Client: Here is the target, a NIPSNAP domain-containing protein from a Caldilineaceae bacterium: MLVDRRILHIARDKMDEAVTILTQELARVSWQRPARVYRPAVAAFDQIIVEVEFENWEEMEGFWAGWNGAPETAEFWKMWAEVARPGGSRELWETTE

And here is the starting nanobody: QVQLVESVGGLVQPGDSLRLSCAASGPPFSLYAMAWFRQVPGKEREFVSHIDSSGITKYADSVEGRFTISRDSAKRTVYLQMNTLAPEDTAAYYCAAIDIFPGRLTEPEWWQSWGQGTLVTVSS

Predicted structure:
Amino acid sequence: MLVDRRILHIARDKMDEAVTILTQELARVSWQRPARVYRPAVAAFDQIIVEVEFENWEEMEGFWAGWNGAPETAEFWKMWAEVARPGGSRELWETTE
Amino acid sequence: QVQLVESVGGLVQPGDSLRLSCAASGPPFSLYAMAWFRQVPGKEREFVSHIDSSGITKYADSVEGRFTISRDSAKRTVYLQMNTLAPEDTAAYYCAAIDIFPGRLTEPEWWQSWGQGTLVTVSS
């Protein structure tokens, strides 16, 4: 399987709101592949990890293309802009089975 | 990280057209949204256009109708077709890429990878 992980930077004092925005969007779109959202327990402050699992590269590309192209995604971007901070990274991992 | 290299710009006359290209290398091109920004000395970088991996585009009001962004997955290249150029379009043009969840795509601080820039001069 392919694990698509994003490490996202959150504006100061916006962690609870950011978690709410992400979990609401994932509930709206996670009809195929539920994602996981992680907040720090003992880790760098003001960061969130989002992981989505896909069977392969083609499924991952199709999923993000569909999400980016959907008109409803515009509301997520508006809310995300209020809680996110520049920075972060993306990693793609393969499971070893 | 993705590496970005812009084409050579140029000196043109008002009303002319010019096409810029930006070649991407490194990680797969499909991971990235791509953008063009421009900068006049002494000012901040200004949003020109972006295109996501699905081909959805957005333009700054000042260039909409005159400029066209496009991408070619096979060539791993993003283009900016600039038509009806005017002296106020004189700037260094920069290609940019991002693969996370950005907040504001019209703001340069959200973009994570940048080309070196290429100068476009429209004579007055």

Where does it sit?

Consultant: Against a site built from helices bearing Trp57, Trp64, Trp67, Trp77 and Trp80, strands bearing Arg6, Leu8, Arg90 and Leu92, and a loop from Ala84 to Gly88. All three of the binder's CDR loops make contact. Numbering is sequential along each chain, with no antibody scheme. Every structure and outcome here is computed rather than measured, each effect reflecting how a predicted interface is rated.

Client: The starting sequence is the running best, then. What does I100W do?

Consultant: Ile100, in CDR3, lies against the target's Gly88 and Ser89. With tryptophan, the design ranks far worse. The new residue touches the target's Arg6, Trp64, Trp67, Asn68 and Trp77, hydrogen bonding to Arg6 and Asn68, while the binder's Phe101 loses Trp77 and Trp80. The bulky ring probably intrudes on its neighbour's space and shifts the loop.

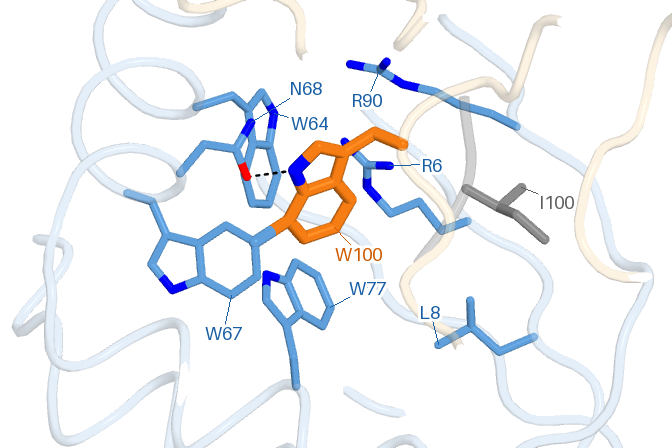
I100W, with the old side chain in gray, the new one in orange and target residues, including Arg6, Trp64, Trp67 and Asn68, in blue. These views use one predicted model apiece and draw its polar contacts as dashes; only those that persist from model to model count as bonds in the text.

Client: And D99M?

Consultant: Asp99, also in CDR3, rests on the target's Arg90 and makes a backbone hydrogen bond to Arg6. This design ranks worse. Methionine keeps the Arg90 contact but loses the bond. A negative charge may suit a position near two arginines better than a neutral, greasy chain does.

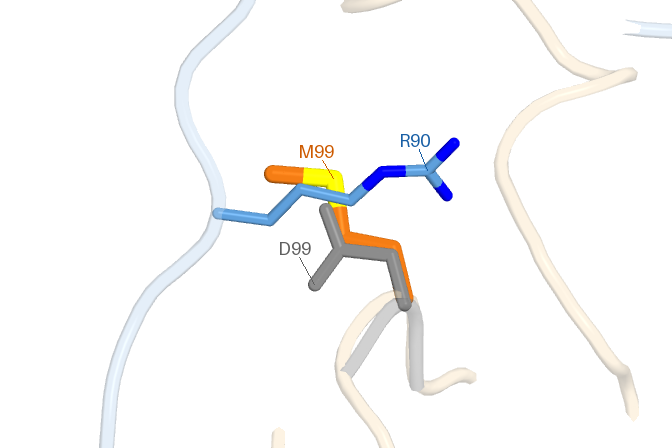
D99M beside the target's Arg90.

Client: What about I100S?

Consultant: This puts a small polar residue where isoleucine meets the target's Gly88 and Ser89. It ranks worse than the running best. Serine touches only Ser89, and the binder's Phe101 loses its Leu22 contact and its backbone bond to Trp80. Taken with tryptophan, this suggests that a medium-sized hydrophobic side chain here helps position the next residue.

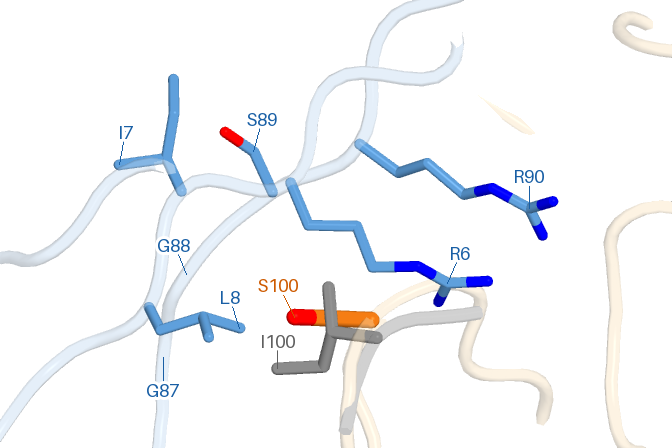
I100S with the target's Gly87, Gly88, Ser89 and Arg90.

Client: How does L31N/F101Y/R104K/Q112K fare?

Consultant: Leu31, in CDR1, touches the target's Trp57 and Leu92 and makes a backbone bond to Arg90. In CDR3, Phe101 sits in a pocket formed by the target's Arg6, Leu8, Leu22, Trp64, Trp67, Phe76, Trp77 and Trp80. The binder's Arg104 bonds to the backbone of Ala81 and forms a salt bridge with Glu82, and its Gln112 bonds to the backbone of Gly88.

The combination ranks far worse, and the prediction cannot place the binder reliably, so there are no new contacts to interpret. Adding polar groups at two hydrophobic contacts could be costly, but no single replacement can be blamed.

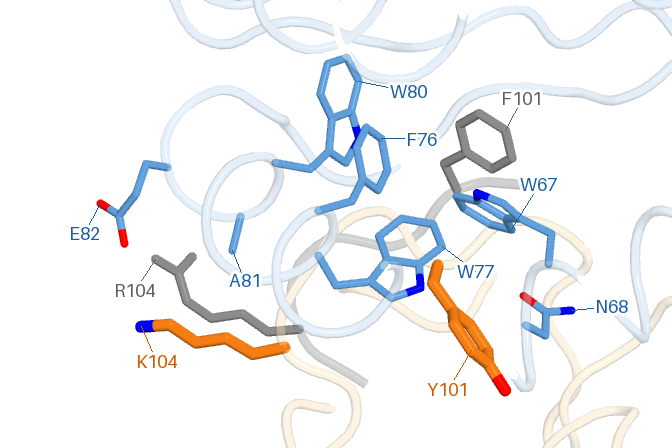
F101Y and R104K, with target residues including Trp67, Trp77, Trp80, Ala81 and Glu82.

Client: Suppose the only replacement is F101L.

Consultant: Phenylalanine touches eight target residues in that pocket and makes a backbone bond to Trp80. With leucine, the design ranks about the same, and the running best stays. Leucine retains that bond and contacts with Arg6, Leu8, Trp67, Trp77 and Trp80, giving up Leu22, Trp64 and Phe76. Apparently a hydrophobic side chain can serve here without being aromatic.

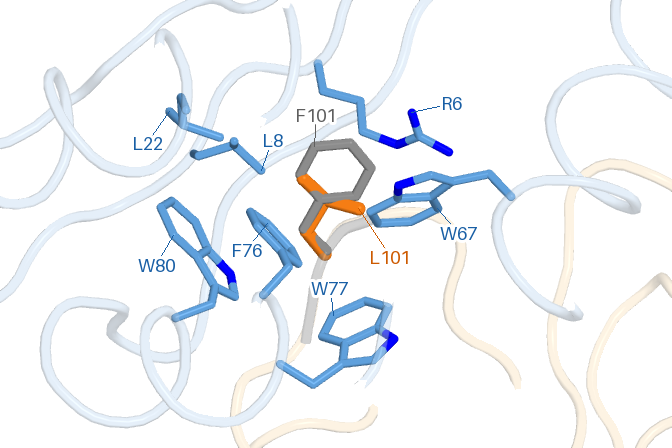
F101L among target residues including Leu8, Trp67, Trp77 and Trp80.

Client: What happens with S30Q?

Consultant: Ser30, in CDR1, touches the target's helical Glu61 and hydrogen bonds to it. The design ranks worse. Glutamine still touches Glu61 but makes no bond, and the binder's Asp99 loses its bond to Arg6. The longer chain probably carries its polar group beyond the spot where serine's hydroxyl meets the carboxylate.

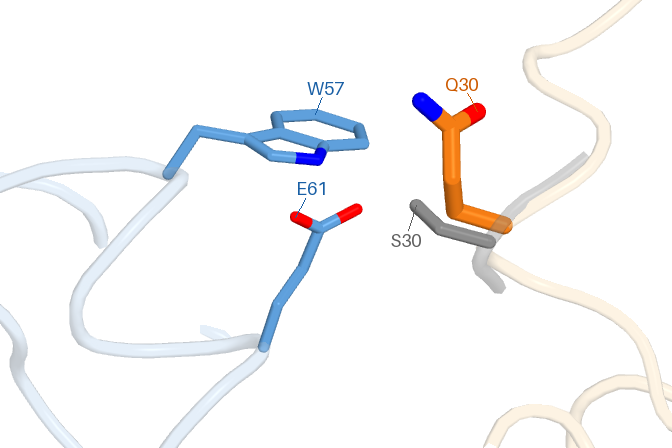
S30Q with the target's Trp57 and Glu61.

Client: And F101I?

Consultant: This again replaces the ring in the target's tryptophan-lined pocket, and it ranks far worse. Isoleucine touches only Arg6, and the bond from the binder's Asp99 to Arg6 disappears. Leucine and isoleucine have the same atoms, so shape is the likely difference: isoleucine branches at the beta carbon, right beside the backbone, which may hinder entry or distort the loop.

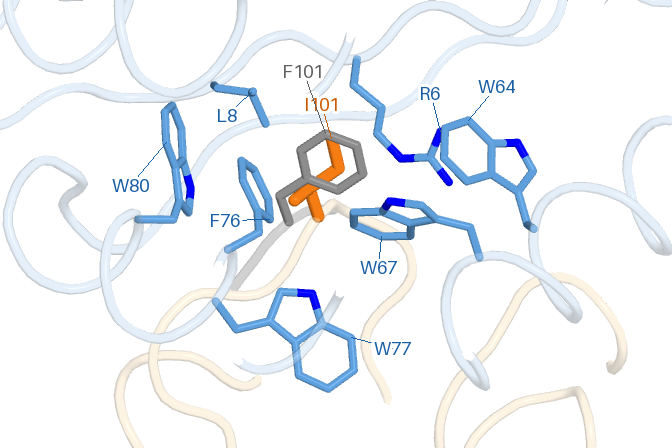
F101I with target residues including Arg6, Trp64, Trp67 and Trp80.

Client: What about F101V?

Consultant: Valine takes the place of the same pocket-filling phenylalanine. This design also ranks far worse. Only the target's Trp77 remains in contact, and the binder's Asp99 again loses its Arg6 bond. Valine is both short and beta-branched, which fits the idea that the pocket needs a side chain that extends before it widens.

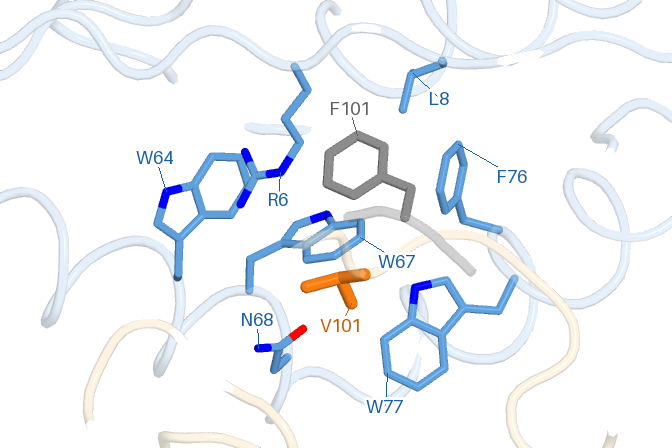
F101V with target residues including Trp64, Trp67, Phe76 and Trp77.

Client: How does P28I do in CDR1?

Consultant: Pro28 rests on the target's Trp57. With isoleucine there, the design ranks far worse. The Trp57 contact survives, and the backbone bond of the binder's Asp99 moves from Arg6 to Arg90. The local contacts don't explain so large a drop, though proline's rigid ring may help hold CDR1 in shape.

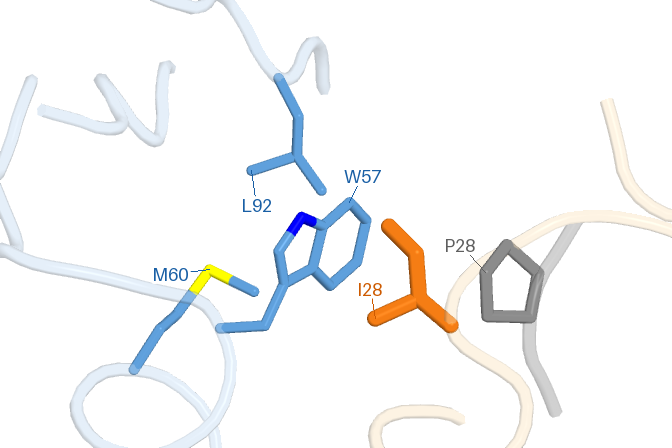
P28I with the target's Trp57, Met60 and Leu92.

Client: And P102R?

Consultant: Pro102, in CDR3, lies against the target's Trp77. The replacement ranks far worse. Arginine still touches Trp77, but the binder's Phe101 loses its backbone bond to Trp80. A long, charged side chain may be hard to accommodate beside the hydrophobic pocket, or the loop may miss proline's constraint.

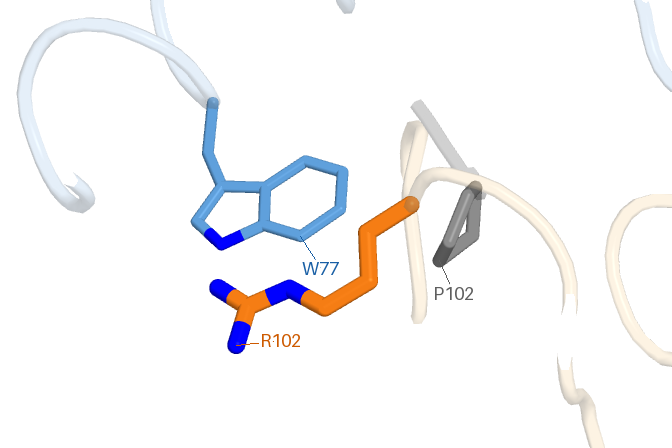
P102R beside the target's Trp77.

Client: What does P28L do?

Consultant: It swaps the proline on the target's Trp57 for leucine, and the design ranks far worse. Leucine keeps Trp57 and adds Leu92, yet the binder loses three backbone bonds: Leu31 to Arg90, Asp99 to Arg6 and Phe101 to Trp80. With both replacements at this position, contacts change as far away as CDR3, suggesting that proline helps seat the whole binder.

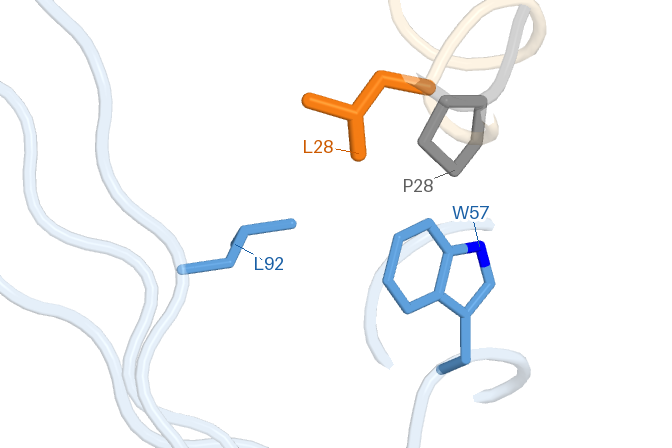
P28L with the target's Trp57 and Leu92.

Client: What about D52N?

Consultant: Asp52, in CDR2, only grazes the target's Asn68. This design ranks better and becomes the running best. Asn52 hydrogen bonds to the backbone of Asn68. The likely reason is that an amide can donate a hydrogen bond to a backbone carbonyl, which a charged aspartate cannot, while occupying nearly the same space.

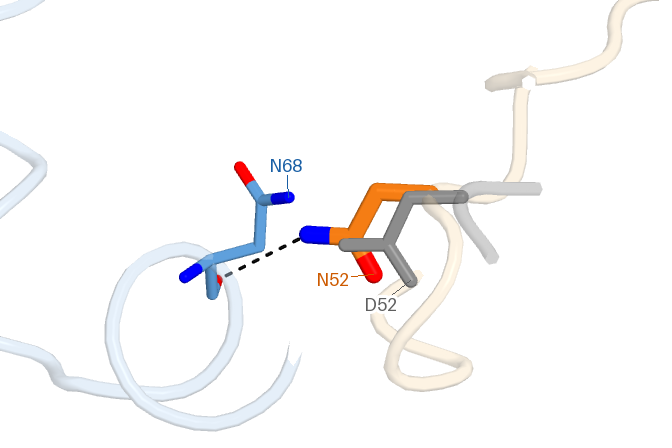
D52N beside the target's Asn68.

Client: With D52N carried forward, what does A33Y add?

Consultant: Ala33, in CDR1, has no consistent contact with the target. The ranking is essentially unchanged, so the replacement is not kept. Tyrosine hydrogen bonds to the target's Asn68 and lies against Asn68 and Trp77. Elsewhere in the binder, Ile100 gains Arg90 while Asp99 loses its Arg6 bond, so gains and losses may cancel.

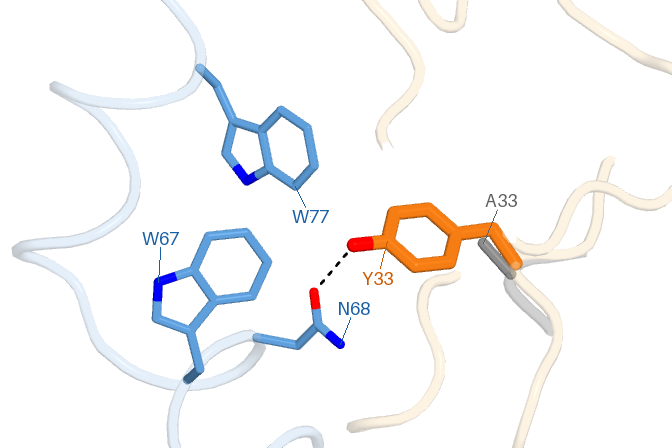
A33Y with the target's Trp67, Asn68 and Trp77.

Client: And Q112L?

Consultant: Gln112, in CDR3, hydrogen bonds to the backbone of the target's Gly88. The design ranks level with the running best, and glutamine stays. Leucine cannot make that side-chain bond and rests on Gly87 instead. This spot on the target's loop seems to accept either a polar or a hydrophobic contact.

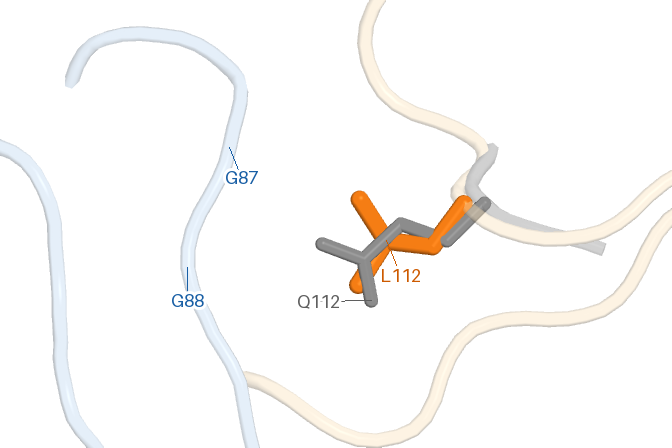
Q112L with the target's Gly87 and Gly88.

Client: How does S54G fare?

Consultant: In the running best, Ser54 of CDR2 hydrogen bonds to the backbone of the target's Ala65 and Gly69. With glycine the design ranks better, making it the new running best. Gly54 only brushes Ala65, Asn68 and Gly69, but the binder's Asn52 now presses against Asn68 and its Leu31 against Arg90. Removing the side chain may let CDR2 turn more easily or settle closer to the helix, outweighing the lost bonds.

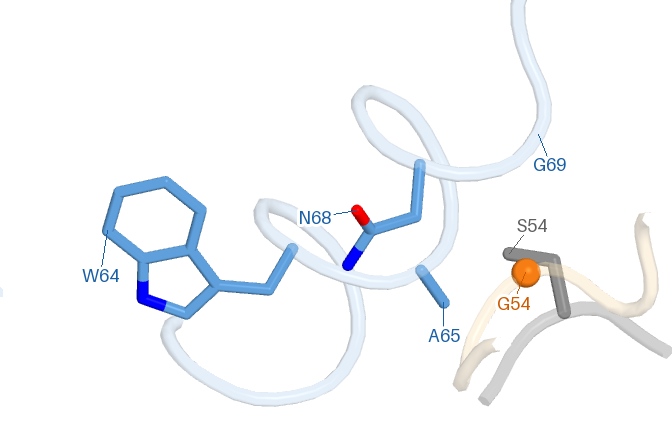
S54G with the target's Trp64, Ala65, Asn68 and Gly69.

Client: On top of D52N/S54G, what does F29L/A33Y/S53T/P102A do?

Consultant: Phe29 and Ala33, in CDR1, make no lasting target contact. Ser53, in CDR2, hydrogen bonds to the target's Asn68, and Pro102 lies against Trp77. The design ranks better, and all four replacements are carried forward.

Leu29 remains out of contact, Thr53 keeps the Asn68 bond, and Tyr33 bonds to Asn68 while touching it and Trp77. Ala102 only skims Trp77 and Trp80. The binder's Ile100 gains Leu8, and its Asp99 loses a backbone bond to Arg90. Alanine might leave room for tyrosine near Trp77, but the credit cannot be divided, and A33Y alone makes no clear difference in the earlier background. Proline at 102 is evidently not required in this combination.

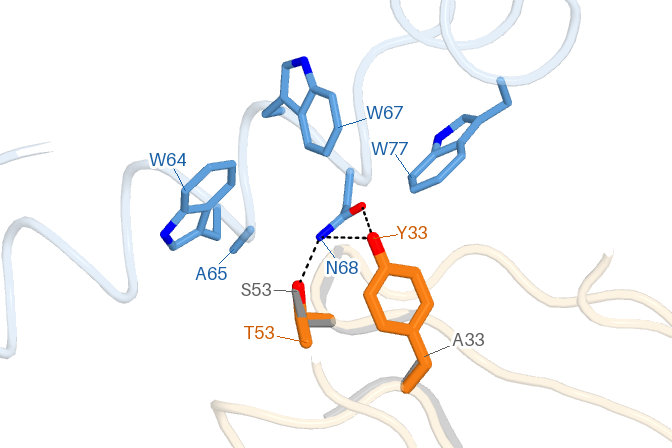
S53T and A33Y with target residues including Trp64, Trp67, Asn68 and Trp77.

Client: Which design is best overall?

Consultant: That one, carrying F29L/A33Y/D52N/S53T/S54G/P102A. It ranks far better than the start and has a confidently predicted interface, though whether it really binds is unknown.

Its sequence is: QVQLVESVGGLVQPGDSLRLSCAASGPPLSLYYMAWFRQVPGKEREFVSHINTGGITKYADSVEGRFTISRDSAKRTVYLQMNTLAPEDTAAYYCAAIDIFAGRLTEPEWWQSWGQGTLVTVSS

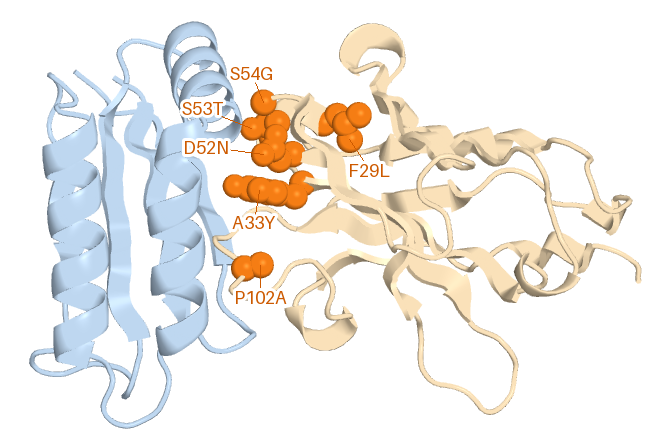
The whole final complex, with the target in pale blue, the binder in pale orange and side chains that differ from the start as orange spheres.

Client: So what does this target want from a binder?

Consultant: The predictions favor a hydrophobic anchor at binder position 101, reaching into the target's tryptophan-rich pocket. Phenylalanine and leucine both serve, whereas beta-branched isoleucine and valine do not. Beside it, they favor isoleucine at 100 over a much larger or a small polar residue, and aspartate over methionine at 99, near the target's arginines.

In CDR1 they favor proline at 28 against the target's Trp57 and a short hydrogen-bond donor at 30 for Glu61. The best design also keeps Leu31 on the target's Trp57, Met60 and Leu92, and Trp110 on its Ala84 to Pro86, though neither is varied alone. Around the target's Asn68, the favored arrangement is neutral hydrogen-bonding side chains, Asn52 along with Tyr33 and Thr53, and glycine at 54. Position 112 accepts glutamine or leucine.

The predictions argue against arginine at 102, against isoleucine or leucine at 28, and against any added contact that comes at the cost of the anchor's fit in its pocket.